# Fitting an antibody to a Trichomonas thioredoxin

A tryptophan in a surface loop is the landmark of this site on the target, a thioredoxin family protein from Trichomonas vaginalis. The binder is an antibody Fv. All structures and binding effects here are computed, and however believable they seem, none has been measured.

Target sequence: MKEDPAVKTFKGTFEELKALVQQSHKLFVVDFFANWAIPSKRLLPHLSEIAKEHPDVEVIRIDIDKNEDISDHYQIVSVPHIKLLKSVTNNDFMEVAFVNGCQPDAIRSKIAQFN

Starting antibody: VH: EVKLEESGGGLVQPGGSMKLSCAASGFPFGIKQVDWVRQSPEKGLEWVAEIVKLGRRIAIHYAESVKGRFTVSRDDSKSSVYLQMNSLRAEDTGIYYCSGENMQYWGQGTLVTVSA VL: QVVLTQSPGIMSASPGEKVTITCSASSSVDDFYWFQQKPGTSPKLWIYSTDFLASGVPARFRGSGSGTSYSLTISRMEAEDAATYYCQQTSPSYKTFGGGTKLEIK

Numbering runs sequentially along each chain, without an antibody scheme. Initially, the heavy chain surrounds that tryptophan, target W36, while the light chain meets target R42, N100 and C102. Each design is built on and compared with the template, meaning the best design so far.

## Design 1

Q: What does heavy-chain R56S do in CDR-H2?

A: It brings a predicted gain and becomes the template. Arginine forms salt bridges with target E68 and D72, whereas serine makes a hydrogen bond to E68 through its own backbone. The contacts alone do not explain why giving up those bridges helps.

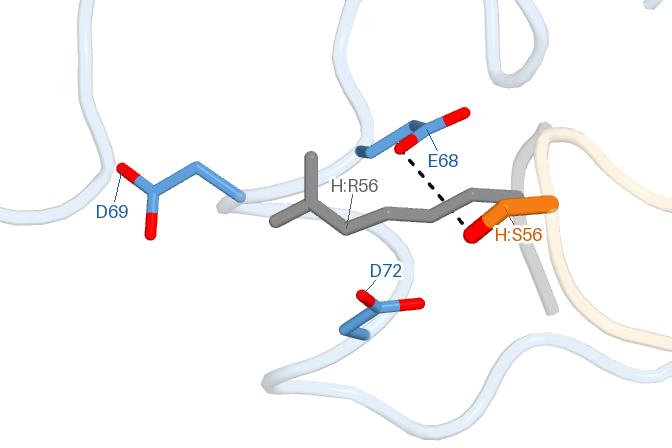
Heavy-chain R56S beside target E68, D69 and D72, with the old side chain gray, the new orange and target residues blue. In every panel, a dashed line is a polar contact in that particular model; the text goes by what most predictions agree on, which may be fewer bonds.

## Design 2

Q: How does light-chain D30E+F52Y fare?

A: A loss is predicted, so the template stays. In CDR-L1, the longer acid gives up hydrogen bonds to target N100 and Q103. In CDR-L2, tyrosine's hydroxyl adds one to target H46, but light-chain Y48 loses its bond to target R42. Neither replacement is tested alone.

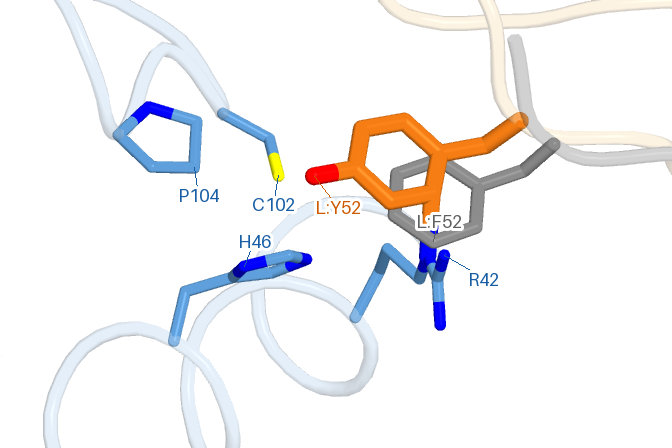
Light-chain F52Y with target R42, H46, C102 and P104.

## Design 3

Q: What if light-chain D31E+F52Y accompanies heavy-chain V34A?

A: The predicted result is a gain, and all three carry forward. Light-chain D31 only grazes target P39, G101 and C102; glutamate, one carbon longer, rests against them and hydrogen-bonds to the C102 backbone. Tyrosine again bonds to target H46. These additions may outweigh a lost bond between light-chain D30 and target N100. Heavy-chain position 34 makes no lasting contact either way.

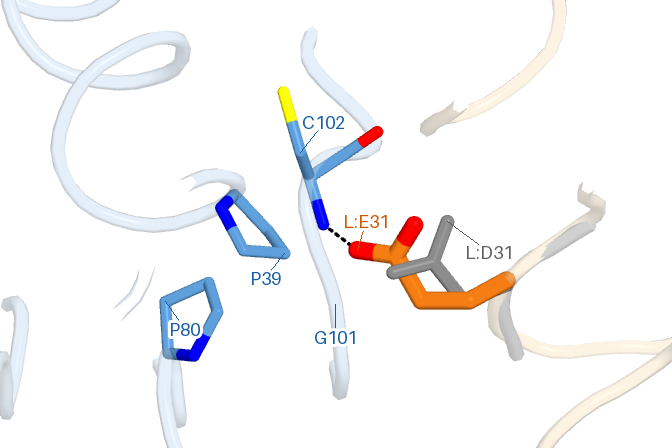
Light-chain D31E near target P39, G101 and C102.

## Design 4

Q: Does heavy-chain S56N make a difference?

A: Predicted binding is about level, and the template keeps serine. Both small polar residues lie against target E68 and hydrogen-bond to it, which may make them interchangeable.

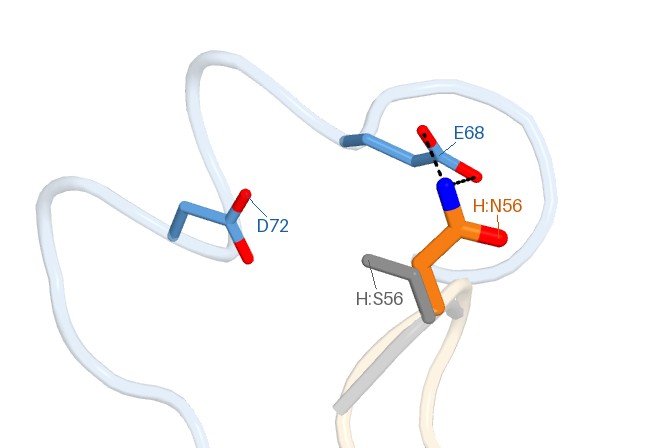
Heavy-chain S56N with target E68 and D72.

## Design 5

Q: What follows from light-chain D30G+E31T+Y52F+P92I?

A: A large predicted loss follows. In the template, these positions hydrogen-bond to target Q103, C102 and H46 and touch N100. The altered antibody cannot be placed reliably on the target, so its contacts are unknown.

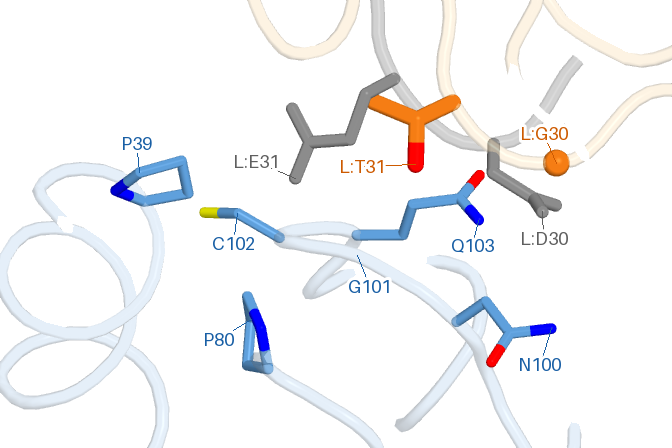
Light-chain D30G+E31T near target P39 and N100 through Q103.

## Design 6

Q: Where does light-chain D30E+E31P+S49R lead?

A: It leads to a large predicted loss. The original residues cover target P39 and the stretch from N100 to Q103. Proline restricts a loop and arginine adds bulk, but with no trustworthy model of the complex, either explanation is a guess.

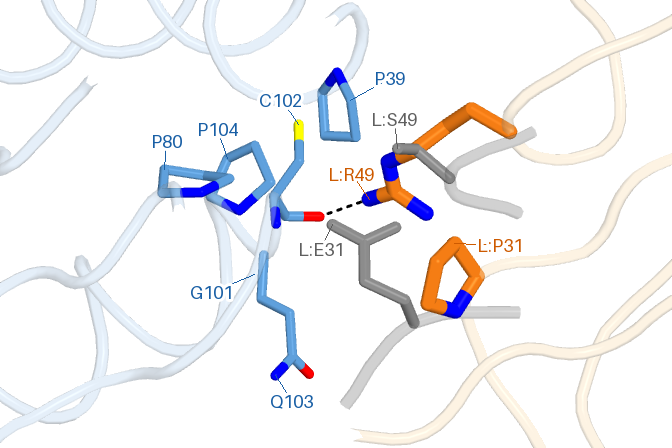
Light-chain E31P+S49R near target P39, G101 and C102.

## Design 7

Q: What is the effect of heavy-chain R57D in CDR-H2?

A: The predicted loss is large. Arginine lies along target D72 and Q75 and hydrogen-bonds to the I76 backbone. Aspartate loses those contacts and puts a negative charge near D72, probably adding repulsion. Heavy-chain N102 also loses its bond to the target I38 backbone.

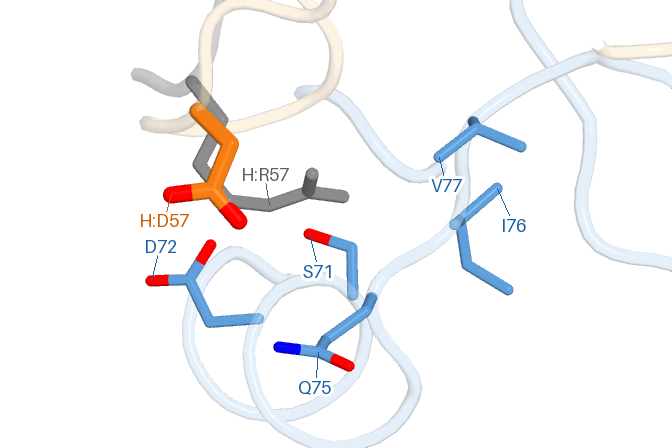
Heavy-chain R57D facing target D72, Q75 and I76.

## Design 8

Q: How does the site respond to heavy-chain L54Y?

A: The prediction is essentially unchanged, so leucine stays. It already nestles among target W36, I64, V77 and V79. Tyrosine adds hydrogen bonds to the backbone of target V77 and S78, but heavy-chain R57 and A59 lose packing against target D72 and V77, respectively, perhaps cancelling the benefit.

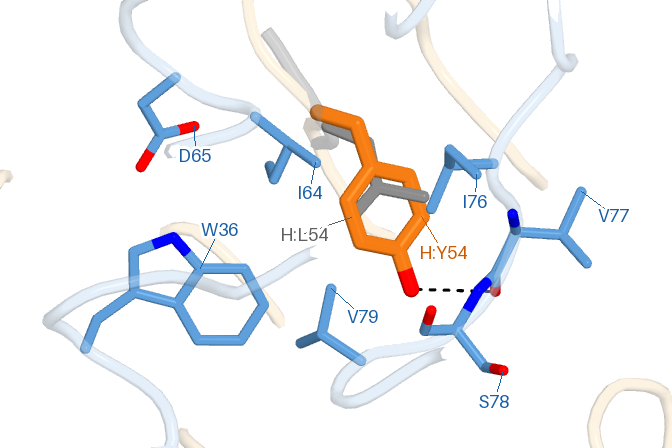
Heavy-chain L54Y among target W36, I64, V77, S78 and V79.

## Design 9

Q: What comes of heavy-chain N102T with light-chain T90V?

A: The pair earns a predicted gain and joins the template. In CDR-H3, threonine keeps asparagine's packing against target I38 and P39 without its hydrogen bond to the I38 backbone. Light-chain position 90, in CDR-L3, has no stable contact before or after. The contacts leave this gain unexplained.

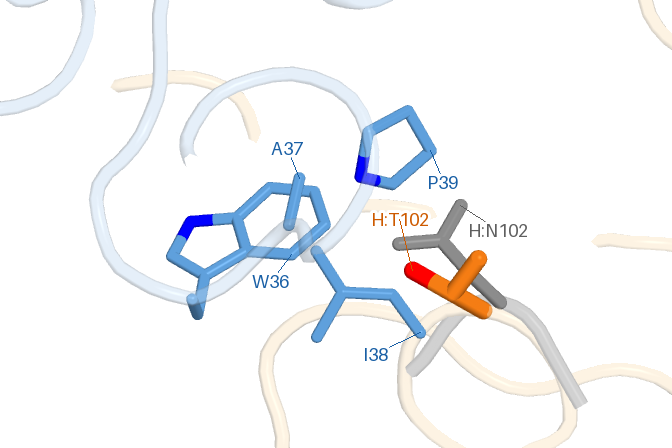
Heavy-chain N102T beside target W36 through P39.

## Design 10

Q: How does heavy-chain K53E+R57Y do with light-chain Y48W?

A: It suffers a large predicted loss. Tyrosine at heavy-chain 57 touches target V77, abandoning arginine's salt bridge to D72 and bond to the I76 backbone. Tryptophan at light-chain 48, a framework position, keeps target I38 but loses R42. Heavy-chain 53 stays peripheral, so the other replacements seem likelier causes.

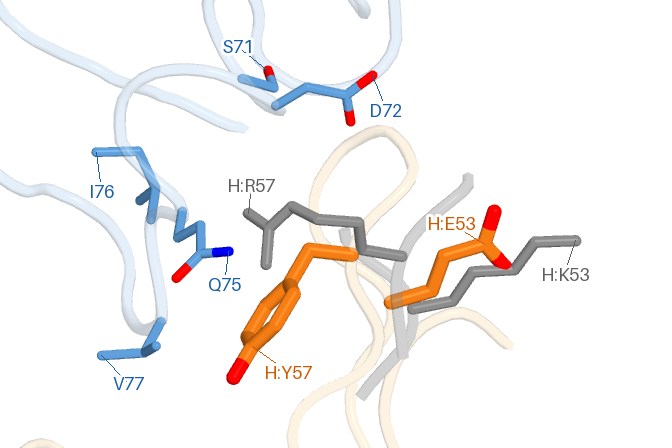
Heavy-chain K53E+R57Y with target D72, I76 and V77.

## Design 11

Q: What about heavy-chain F29N+T102N with light-chain Y52F+V90T?

A: A large loss is predicted. Phenylalanine lacks the hydroxyl that bonds to target H46, and asparagine at heavy-chain 102 retains target P39 but not I38. The other two positions make no regular contact. Three earlier replacements are reversed together, so their shares cannot be separated.

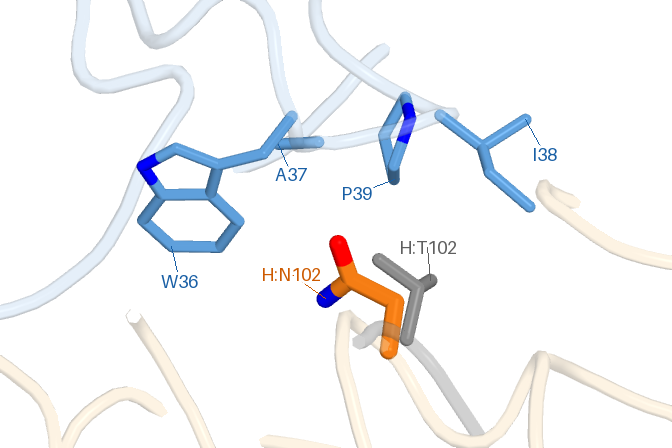
Heavy-chain T102N near target I38 and P39.

## Design 12

Q: What happens with heavy-chain R57K and light-chain Y48A+S49D?

A: Together they give a large predicted loss. Lysine keeps arginine's charge, yet only skims target D72 and Q75. Alanine drops tyrosine's hydrogen bond to target R42. The new aspartate forms a salt bridge with R42, which apparently cannot compensate.

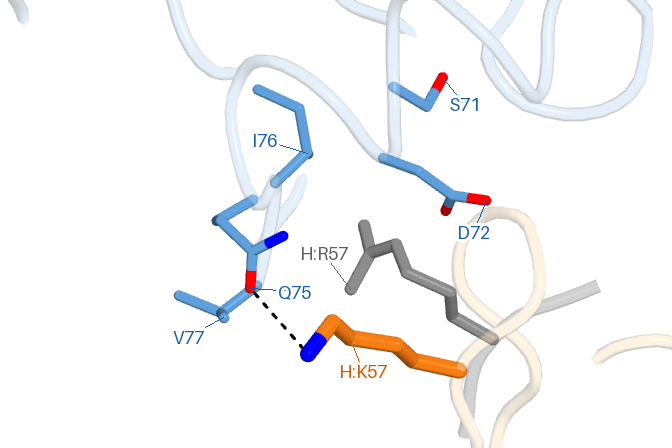
Heavy-chain R57K beside target D72, Q75 and I76.

## Design 13

Q: How does heavy-chain F29D+M103Q fare with light-chain D30E+D51S?

A: A predicted gain makes this the template. Only light-chain 30 steadily contacts the target, trading a backbone hydrogen bond to target Q103 for a bond to N100. D30E also appears in the losing designs 2 and 6, so its value may depend on context, or the other replacements may act indirectly.

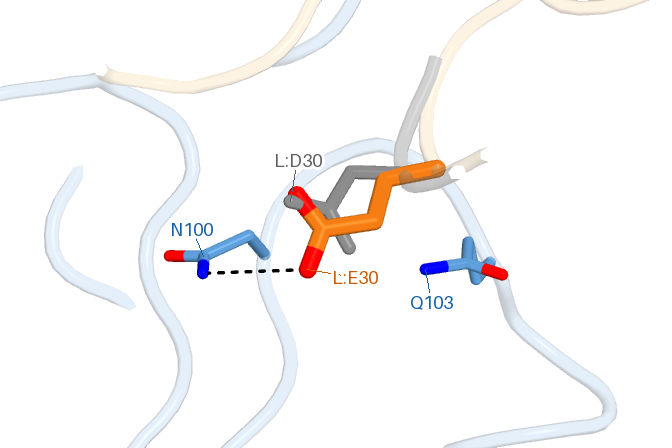
Light-chain D30E with target N100 and Q103.

## Design 14

Q: What results from heavy-chain S56A with light-chain E30I+Y48A?

A: The outcome is a predicted loss. Heavy-chain A56 still touches target E68, but the nonpolar light-chain side chains cannot keep the hydrogen bonds to target N100 and R42. Light-chain Y52 also loses its bond to target H46. Those missing polar contacts plausibly matter.

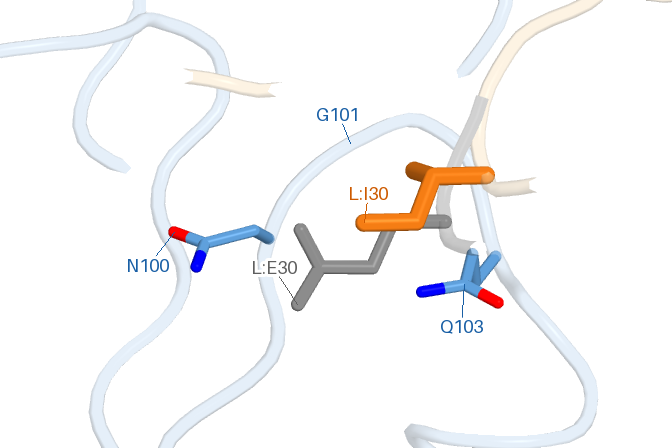
Light-chain E30I near target N100, G101 and Q103.

## Design 15

Q: What does light-chain V29P+Y33P do in CDR-L1?

A: It produces a predicted loss. Light-chain 29 brushes target Q103 before and after, while light-chain 33 loses a faint contact with target P39. With so little direct contact at stake, the prolines may act by reshaping the loop.

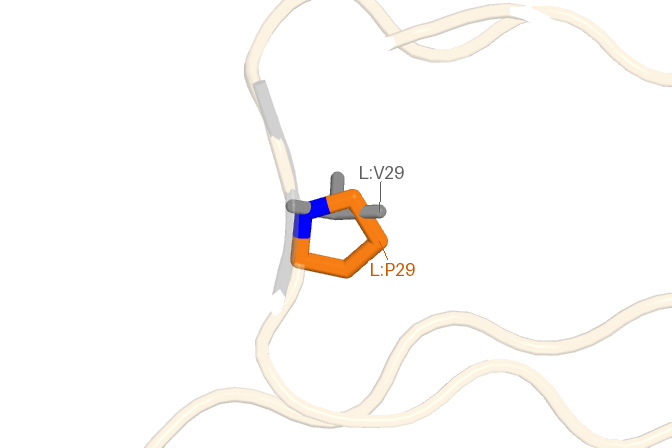
Light-chain V29P, with no target residue near enough to draw.

## Design 16

Q: Where does heavy-chain R57H with light-chain S49G land?

A: It lands at a large predicted loss. Arginine bridges to target D72 and bonds to the S71 and I76 backbones; the shorter histidine rests on V77 instead. Glycine gives up serine's contact with target C102, and light-chain E31 loses its bond there too.

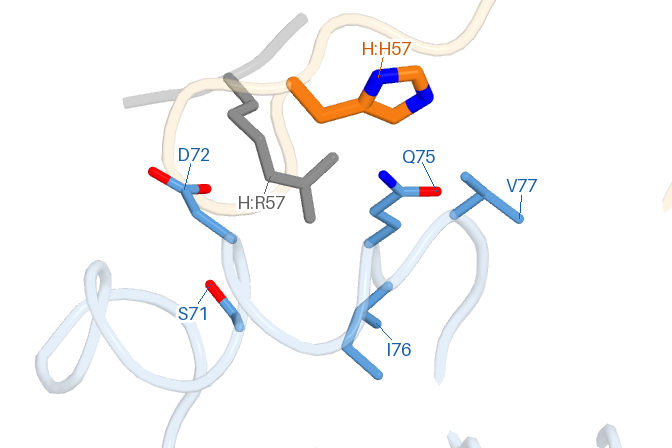
Heavy-chain R57H with target S71, D72, I76 and V77.

## Design 17

Q: What if heavy-chain R57K is paired with light-chain Y33N?

A: The prediction is a large loss. Lysine touches target D72 without arginine's salt bridge or bonds to the target backbone, and asparagine loses tyrosine's slight contact with target P39. Although lysine is never tested alone, positive charge by itself seems insufficient.

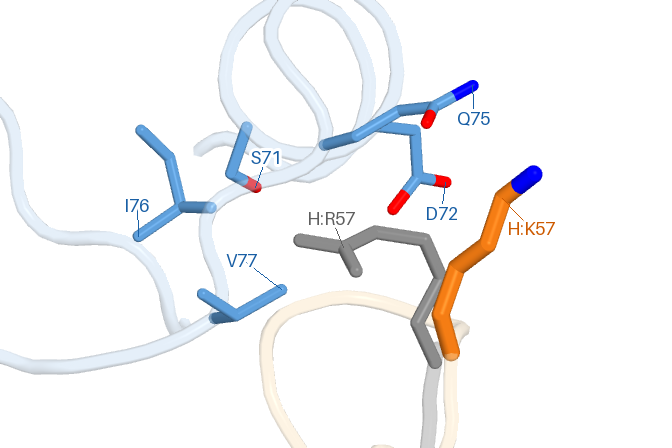
Heavy-chain R57K near target S71, D72 and I76.

## Design 18

Q: How does light-chain Y52R compare with the template?

A: It shows a large predicted loss. Tyrosine leans on target R42 and bonds to H46, whereas arginine hardly reaches R42 and P45. Light-chain E31 gains a salt bridge to target R42 but loses its C102 bond. A ring probably suits this spot better than another positive charge.

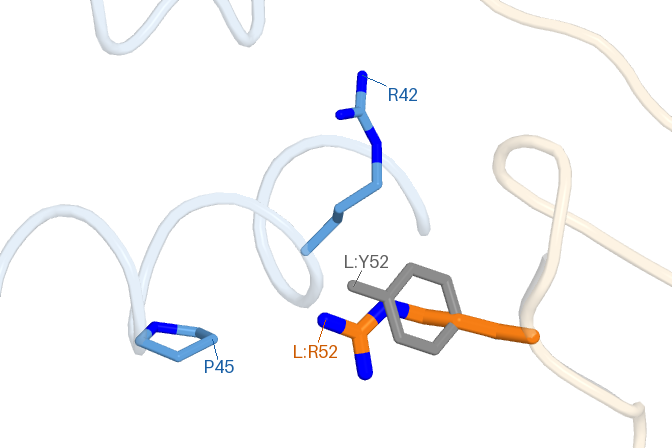
Light-chain Y52R near target R42 and P45, with the old binder laid onto the new pose.

## What this target wants

Design 13 is the best overall, with a large predicted gain over the start and a confidently modelled interface. It carries heavy-chain F29D+V34A+R56S+N102T+M103Q and light-chain D30E+D31E+D51S+F52Y+T90V.

Final antibody: VH: EVKLEESGGGLVQPGGSMKLSCAASGFPDGIKQADWVRQSPEKGLEWVAEIVKLGSRIAIHYAESVKGRFTVSRDDSKSSVYLQMNSLRAEDTGIYYCSGETQQYWGQGTLVTVSA VL: QVVLTQSPGIMSASPGEKVTITCSASSSVEEFYWFQQKPGTSPKLWIYSTSYLASGVPARFRGSGSGTSYSLTISRMEAEDAATYYCQQVSPSYKTFGGGTKLEIK

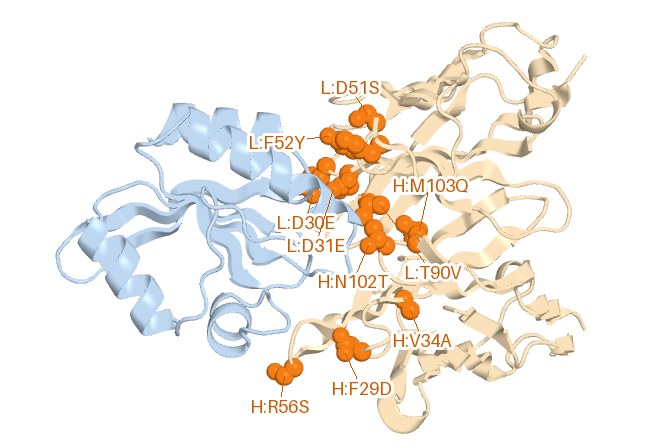
The final complex, with the target pale blue, the binder pale orange and side chains that differ from the start as orange spheres.

The predictions most clearly favor arginine at heavy-chain 57, whose broad, charged tip can engage target D72 and the nearby backbone together. Heavy-chain 56 does well with serine or asparagine beside target E68, and heavy-chain 54 accepts leucine or tyrosine against target I64 and V77. Heavy-chain K32, Q33, V52 and E101 surround target W36, though none is varied.

At light-chain 52, the predictions favor tyrosine against target R42 and H46. Combined replacements suggest, less firmly, tyrosine at light-chain 48 for target R42, glutamate at light-chain 31 for the target C102 backbone, an acid at light-chain 30 for target N100, and threonine at heavy-chain 102 for target I38 and P39.

The predictions discourage an acid at heavy-chain 57, arginine at light-chain 52 and, more tentatively, prolines in CDR-L1 or replacements that strip away the light chain's hydrogen bonds.